The target is 16S rRNA (Guanine966-N2)-methyltransferase from Actinomycetes.

Target sequence: MTRIISGEAGGRRLRTPDGDGTRPTSDRVREALFSSLEARGMVEGAHVMDLYAGSGALGLEAASRGAASVLLVESDKGACGVIRANISDLGAAGARLQGGTVESALDRPASLRYDLVLADPPYEVDEDTLSRVLELLLARDWLAEEALVVLERSTRSPEPTWPAGLVSIGSRTYGETVLWSAERIGIEYHI

Starting minibinder sequence: QLTIAERLRLIGEELTPEEWRALTLFQKRRLERFKADGTLAKSEKLRAFYEAFQEVFAEWEAAQ

The predicted pose of the binder on its target:
Amino acid sequence: MTRIISGEAGGRRLRTPDGDGTRPTSDRVREALFSSLEARGMVEGAHVMDLYAGSGALGLEAASRGAASVLLVESDKGACGVIRANISDLGAAGARLQGGTVESALDRPASLRYDLVLADPPYEVDEDTLSRVLELLLARDWLAEEALVVLERSTRSPEPTWPAGLVSIGSRTYGETVLWSAERIGIEYHI
Amino acid sequence: QLTIAERLRLIGEELTPEEWRALTLFQKRRLERFKADGTLAKSEKLRAFYEAFQEVFAEWEAAQ
């Protein structure tokens, strides 16, 4: 059973997509992640992207904890229906769904730079596809300076290949789940 | 129930100096944004966070 852990919607249950083909992030892993993010001040007022959103649990947790906006990207039509229902049930202002593949969502000029990217790719997303997704975040200007990217993978998956511009700041393992983190290298702009 | 400052101290015990500098730079940029767009004036939660952050960072810096 998946629920929002904390914030305005804390304790609210989330609808989850049908089928056993996906393993949702446990409430404990999500609590550990968001406790760390909140302690670092990364959620309140943030622009957040939830890639491969599934039920929307990661993005909707961020919304509940005070993110300014949340973009949830999901390609599966059934999961998109679940996300819409969850947004409606929670009254999650600032959360919006974008249906389609992650690549199609990102392969366009960003209208907003994001502070926090959360991604839980399904098992069948290969490492080359994941690398292209990470490259698009940089190439199409989706990331604010020093933005944080957090990828959830299984312990059986290799470390992500980080493109130039994203620097690994390590990982944490929770049972069979690994949370890999990287940050965008800061760039000074001059007119 | 831990205060914001107490939680920041606990997290900070796990951070390298490089990680502290990165977090500080990130938060400085966000604070500037929140001041400029009026979000900081509207959010007691953000004001409380940044007050605690400055306190804990000053403690960390003095210990270097």

Every structure and every effect on binding described here is a computational prediction, not a measurement.

Does predicted binding rise after the substitution S43F in the binder? No, it falls. A small polar serine in a binder loop becomes a large aromatic residue. Neither design settles reliably on the target, so contacts cannot explain the drop. The starting design remains the baseline, the best design so far against which each step is judged.

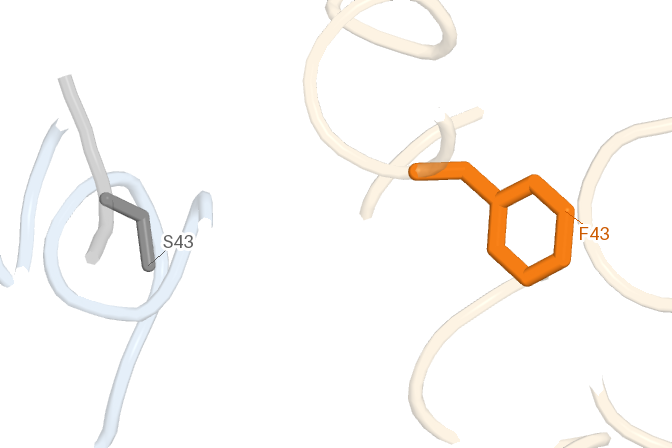
Close-up of S43F with the old binder laid onto the new pose, the old side chain gray and the new one orange; target residues are blue in close-ups, but none is near enough to draw here. Here and below, any dashes link polar atoms that lie close in one sampled model; the text counts only contacts that most of the models share.

True or false: would R7T boost the binder's affinity for the target? False; predicted affinity stays about level. Threonine removes a long, positively charged side chain from the binder's helix 1, but the binder's placement is uncertain with either residue. The substitution is not kept.

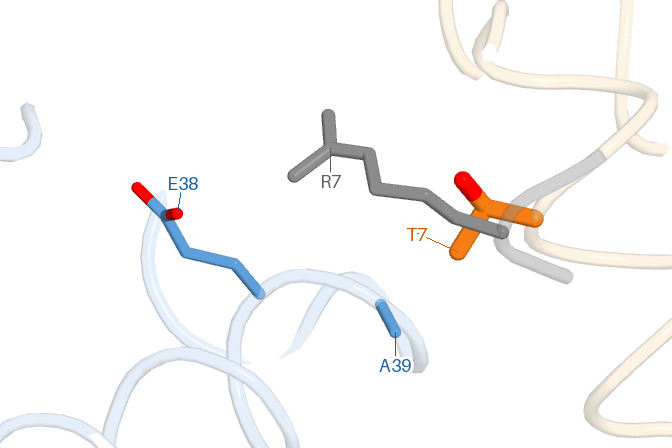
Close-up of R7T with target residues Glu38 and Ala39.

Would Q27E hurt the binder's grip on the target? Yes, it is predicted to weaken binding. A neutral amide in the binder's helix 2 becomes a negatively charged carboxylate of similar size, which cannot donate hydrogen bonds. With no dependable pose for either design, the cause remains open. The binder keeps Gln27.

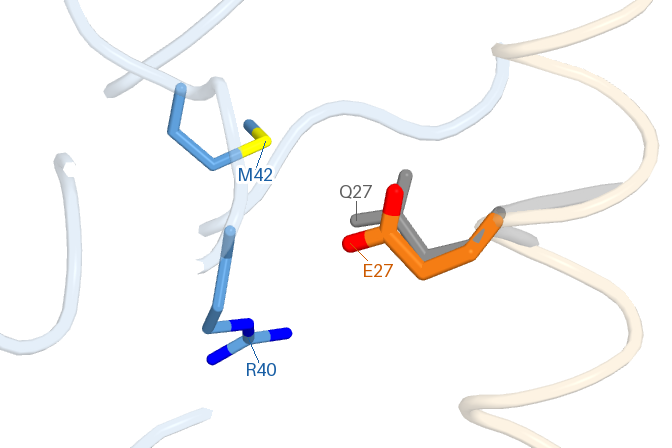
Close-up of Q27E with target Arg40 and Met42, the old binder laid onto the new pose.

Which better describes the L23F variant: a stronger binder than the baseline, or a weaker one? A stronger binder, by prediction. The design now takes up a well-defined position, with Phe23 in its helix 2 resting against target Arg40. An aromatic ring offers an arginine a broader, flatter surface than leucine does, which may help anchor the binder. L23F is carried forward.

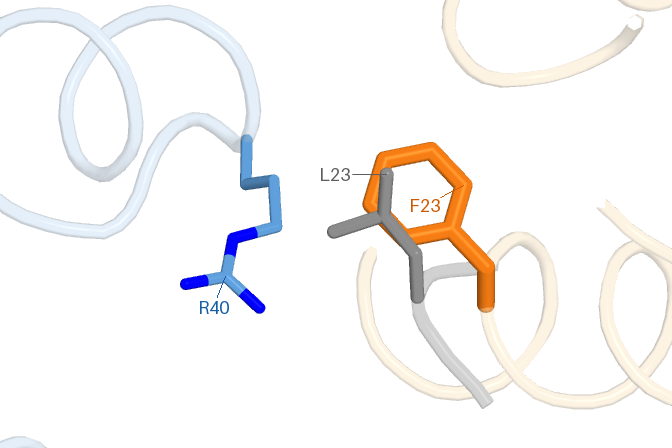
Close-up of L23F with target Arg40.

Would R30V/L46F tighten or loosen the grip on the target? It is expected to loosen it. In the baseline, binder Arg30 in helix 2 hydrogen-bonds to the backbone of target Gly41 and Glu44 and forms a salt bridge with target Asp115. The variant docks differently, with Val30 only grazing target Ala68. In helix 3, binder Leu46 lies against target Glu44, whereas Phe46 meets target Gly45. Losing the arginine's polar contacts is a plausible cause, though the two substitutions cannot be judged separately. Neither is kept.

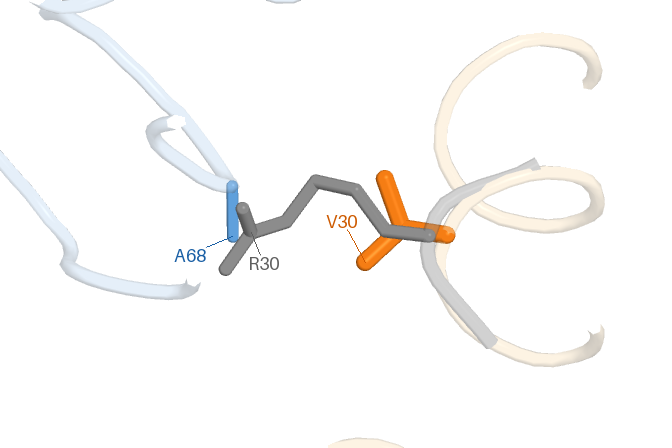
Close-up of R30V with target Ala68, the old binder laid onto the new pose.

What is the binding consequence of F49Y? Reduced binding is predicted. Phe49, in the binder's helix 3, sits against target Arg40 and Gly41, and with tyrosine there the binder has no reliable placement. The only addition is a hydroxyl, which may lack room or a hydrogen-bond partner at this spot. Phe49 stays.

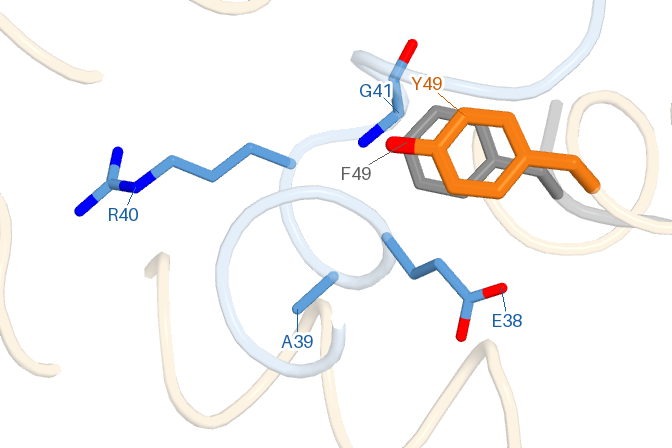
Close-up of F49Y with target Glu38, Ala39, Arg40 and Gly41.

Does binding rise after F23S/R29Q? No, computed binding falls. Serine removes the binder ring that leans on target Arg40, while glutamine removes the charge that lets binder Arg29, also in helix 2, form salt bridges with target Glu145 and Glu146. The pose becomes uncertain. Either loss could be responsible, and the baseline is unchanged.

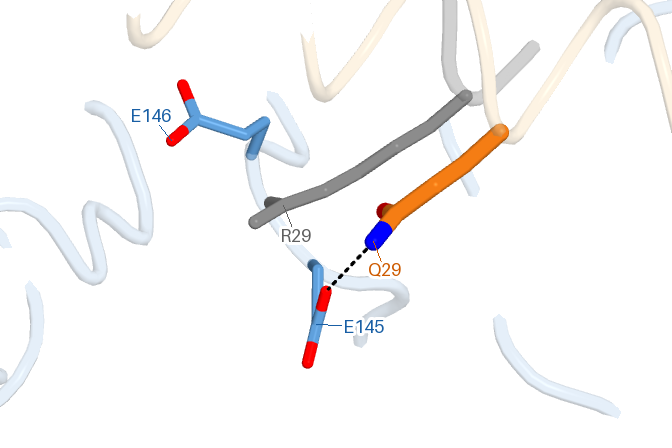
Close-up of R29Q with target Glu145 and Glu146.

True or false: would S43F boost affinity now that the baseline carries Phe23? True, predicted affinity goes up sharply. Binder Ser43 hydrogen-bonds to target Glu44, whereas Phe43 spreads across target Glu44, Gly45 and Ala68, where the small glycine and alanine plausibly let a ring come close. The pose also shifts. Binder Phe26 gains contact with target Ala147 and Glu183, and binder Arg30 with target Met42. In exchange, Arg30 gives up its salt bridge to target Asp115, and binder Ile11 and Phe34 leave target Arg40 and Gly45, respectively.

The same substitution lowers predicted binding in the starting design, which suggests that this ring helps only once Phe23 has seated the binder. S43F joins the baseline.

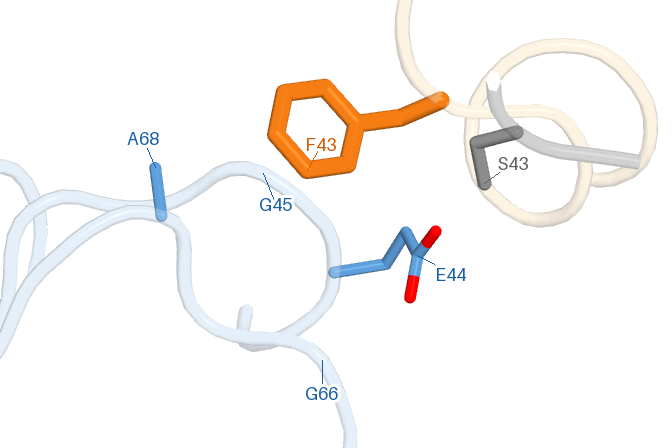
Close-up of S43F with target Glu44, Gly45, Gly66 and Ala68.

Would R33Y hurt the binder's grip? Yes, modelled binding weakens greatly. From helix 2, binder Arg33 makes a salt bridge with target Asp115 and a hydrogen bond to the backbone of target Glu146. With tyrosine, no clear docking arrangement remains. This acidic patch probably needs a positive charge, which a neutral ring cannot supply. Arg33 is retained.

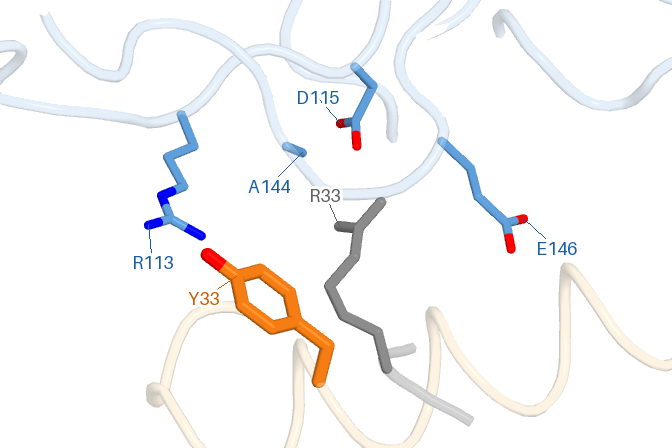
Close-up of R33Y with target Arg113, Asp115, Ala144 and Glu146.

Is the R30W/F49E variant a stronger binder than the baseline, or a weaker one? A much weaker one, by prediction. Binder Arg30 hydrogen-bonds to the backbone of target Gly41 and lies along target Met42 and Glu146, while binder Phe49 covers target Arg40 and Gly41. The variant cannot be placed with confidence. Rigid tryptophan may fit poorly where a flexible arginine reaches, and glutamate puts a charge where a nonpolar ring packs, but their shares of the damage are unknown. Both are dropped.

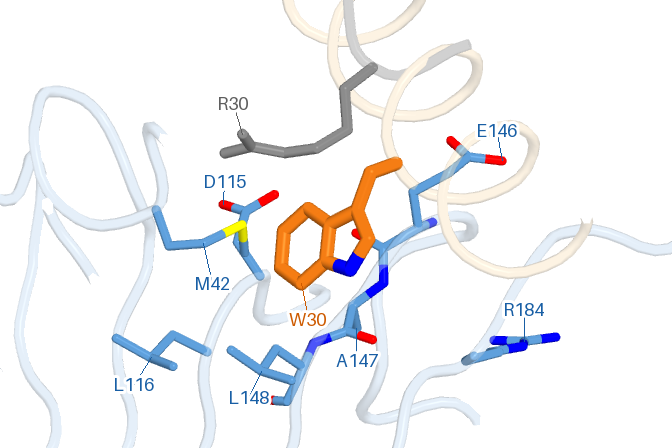
Close-up of R30W with target residues including Met42, Asp115 and Glu146, the variant laid onto the earlier design's pose.

Would R29L tighten or loosen the grip? The prediction is a looser grip. Binder Leu29 still touches target Glu146, as Arg29 does, but it loses the salt bridge to that residue and the hydrogen bond to the backbone of target Gly186. Since the packing survives, the arginine's charged, hydrogen-bonding tip seems to be what matters. Arg29 stays.

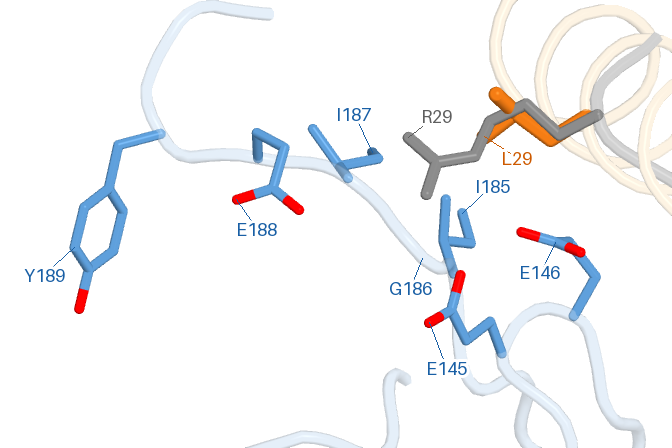
Close-up of R29L with target Glu145, Glu146 and the stretch from Ile185 to Tyr189.

What does F43T mean for binding? Greatly reduced binding, as computed. The binder loses the ring that lies over target Glu44, Gly45 and Ala68, and its position becomes uncertain. Threonine, like the original serine, is small and polar, and probably cannot cover this surface. The baseline keeps Phe43.

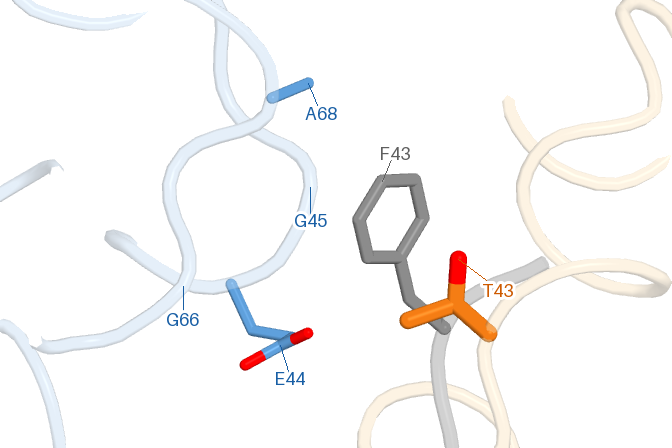
Close-up of F43T with target Glu44, Gly45, Gly66 and Ala68.

Does binding rise after F26Y/R29T? No, it is predicted to fall steeply. Binder Phe26, in helix 2, nestles among target Met42, Glu146, Ala147, Glu183 and Ile185, where an added hydroxyl may be hard to accommodate. Threonine lacks the charge and reach with which binder Arg29 engages target Glu146 and Gly186. The variant has no dependable pose, but this step does not show whether Tyr26 alone would be tolerated. Neither substitution is kept.

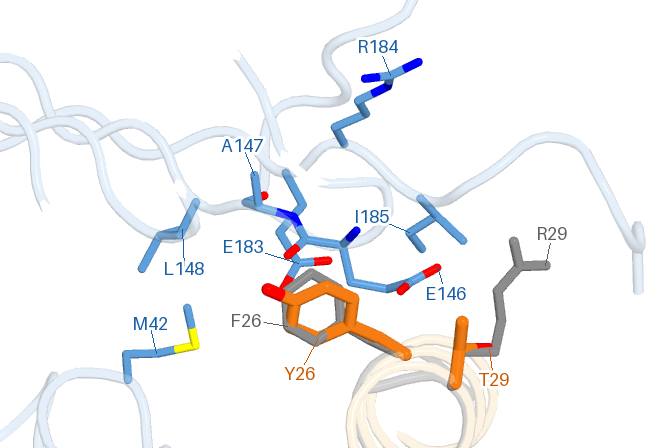
Close-up of F26Y/R29T with target residues including Met42, Glu146, Ala147, Glu183 and Ile185, the variant laid onto the earlier design's pose.

True or false: would L15E/T24L boost the binder's affinity? True, predicted affinity goes up. Leu15, in a binder loop, has no consistent contact with the target, whereas Glu15 forms a salt bridge with target Arg40. Binder Ile11 also regains its contact with that arginine. Binder position 24, in helix 2, makes no lasting contact as either threonine or leucine. The new charge pair is the most visible explanation, although leucine suits a helix better than threonine and could help indirectly. Both substitutions are carried forward.

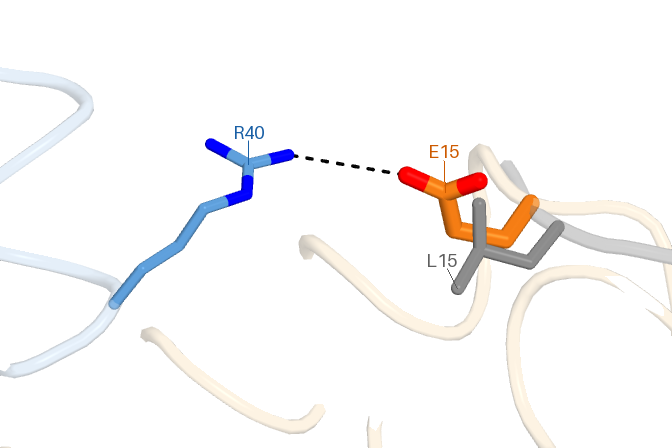
Close-up of L15E with target Arg40.

Would F49L hurt the grip on the target? Yes, it is expected to weaken binding severely. Binder Leu49 still reaches target Gly41 but loses the contact that Phe49 makes with target Arg40. Elsewhere, binder Arg30 gains a hydrogen bond to the backbone of target Met42 and binder Phe34 meets target Asp115, yet these do not compensate. Hydrophobicity alone appears insufficient here without the ring's size and flat shape. Phe49 remains.

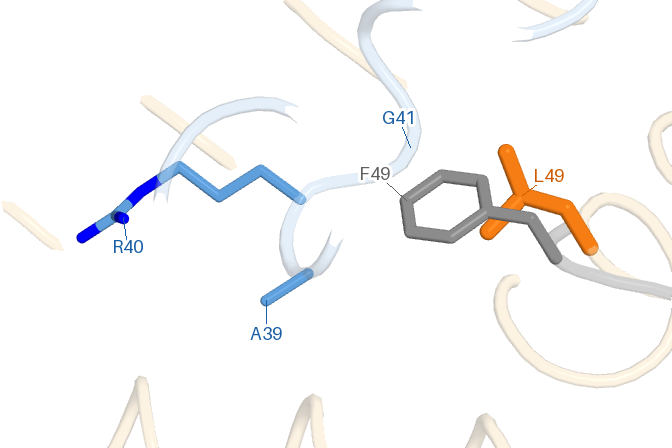
Close-up of F49L with target Ala39, Arg40 and Gly41.

Which better describes the K45R variant: a stronger binder than the baseline, or a weaker one? Neither; it is predicted to bind about equally well. Lys45, in the binder's helix 3, rests against target Glu44. Arg45 keeps that contact and adds a salt bridge to it, and binder Arg29 picks up a contact with target Tyr189. These additions bring no clear benefit, perhaps because pairing charges also costs them favorable interactions with water. The baseline keeps Lys45.

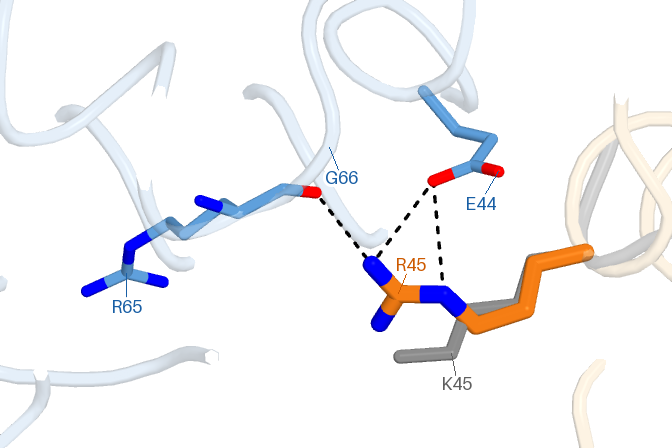
Close-up of K45R with target Glu44, Arg65 and Gly66.

Would F49R tighten or loosen the grip? It loosens the modelled grip greatly. The packing of binder Phe49 against target Arg40 and Gly41 is lost, along with any well-defined pose. A positive charge beside the target's arginine may be repelled, but tyrosine and leucine also fare badly, so the broader inference is that this spot prefers a plain, nonpolar ring. The substitution is not kept.

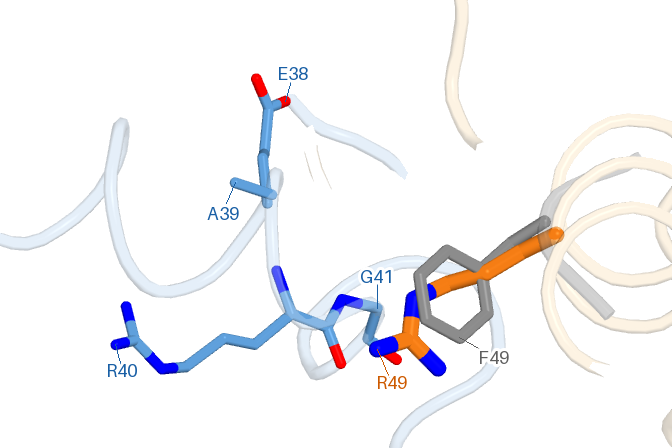
Close-up of F49R with target Glu38, Ala39, Arg40 and Gly41, the variant laid onto the earlier design's pose.

The best design in this ranked series carries L15E/L23F/T24L/S43F. It has a confidently modelled interface and is predicted to bind far better than the starting design.

Final sequence: QLTIAERLRLIGEEETPEEWRAFLLFQKRRLERFKADGTLAKFEKLRAFYEAFQEVFAEWEAAQ

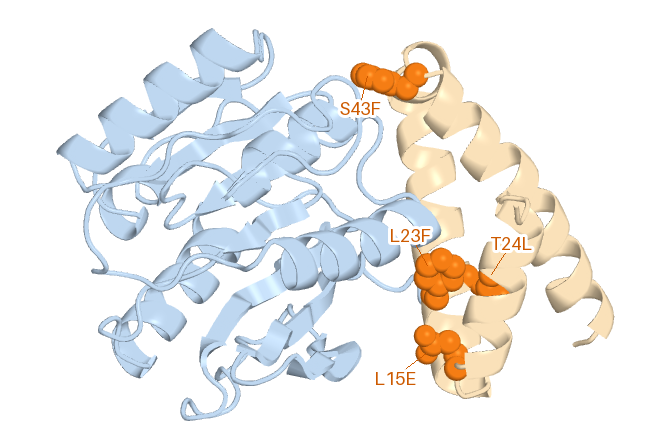
The whole final complex, with the target pale blue, the binder pale orange and the side chains of L15E/L23F/T24L/S43F as orange spheres.

The predictions favor a binder that surrounds target Arg40. Binder Phe23 and Phe49 set their rings against it, Ile11 adds aliphatic packing, Glu15 supplies an opposite charge and Gln27 hydrogen-bonds to its backbone. The benefit of Glu15 is seen only together with Leu24. On the target loop at Glu44 and Gly45, the predictions favor binder Phe43, provided Phe23 is present, with Leu46 and either lysine or arginine at position 45 alongside.

Toward the target's acidic Asp115 and Glu146, long, positively charged side chains on helix 2 are favored. Binder Arg29 and Arg33 form the salt bridges, while binder Arg30 lies along target Met42 and Glu146 and reaches the backbone of target Gly41. Beside them, binder Phe26 provides a ring against target Met42, Ala147 and their neighbors.

The predictions argue against tyrosine, leucine or arginine at binder position 49, a small polar residue at 43 once the binder is seated, and trading the arginines at 29 and 33 for uncharged residues. Glutamate at 27 is also disfavored, though it is tested only in the starting design. Replacements of binder Phe26 and Arg30 fare poorly too, but always alongside another substitution, so the case for keeping them rests largely on their modelled contacts.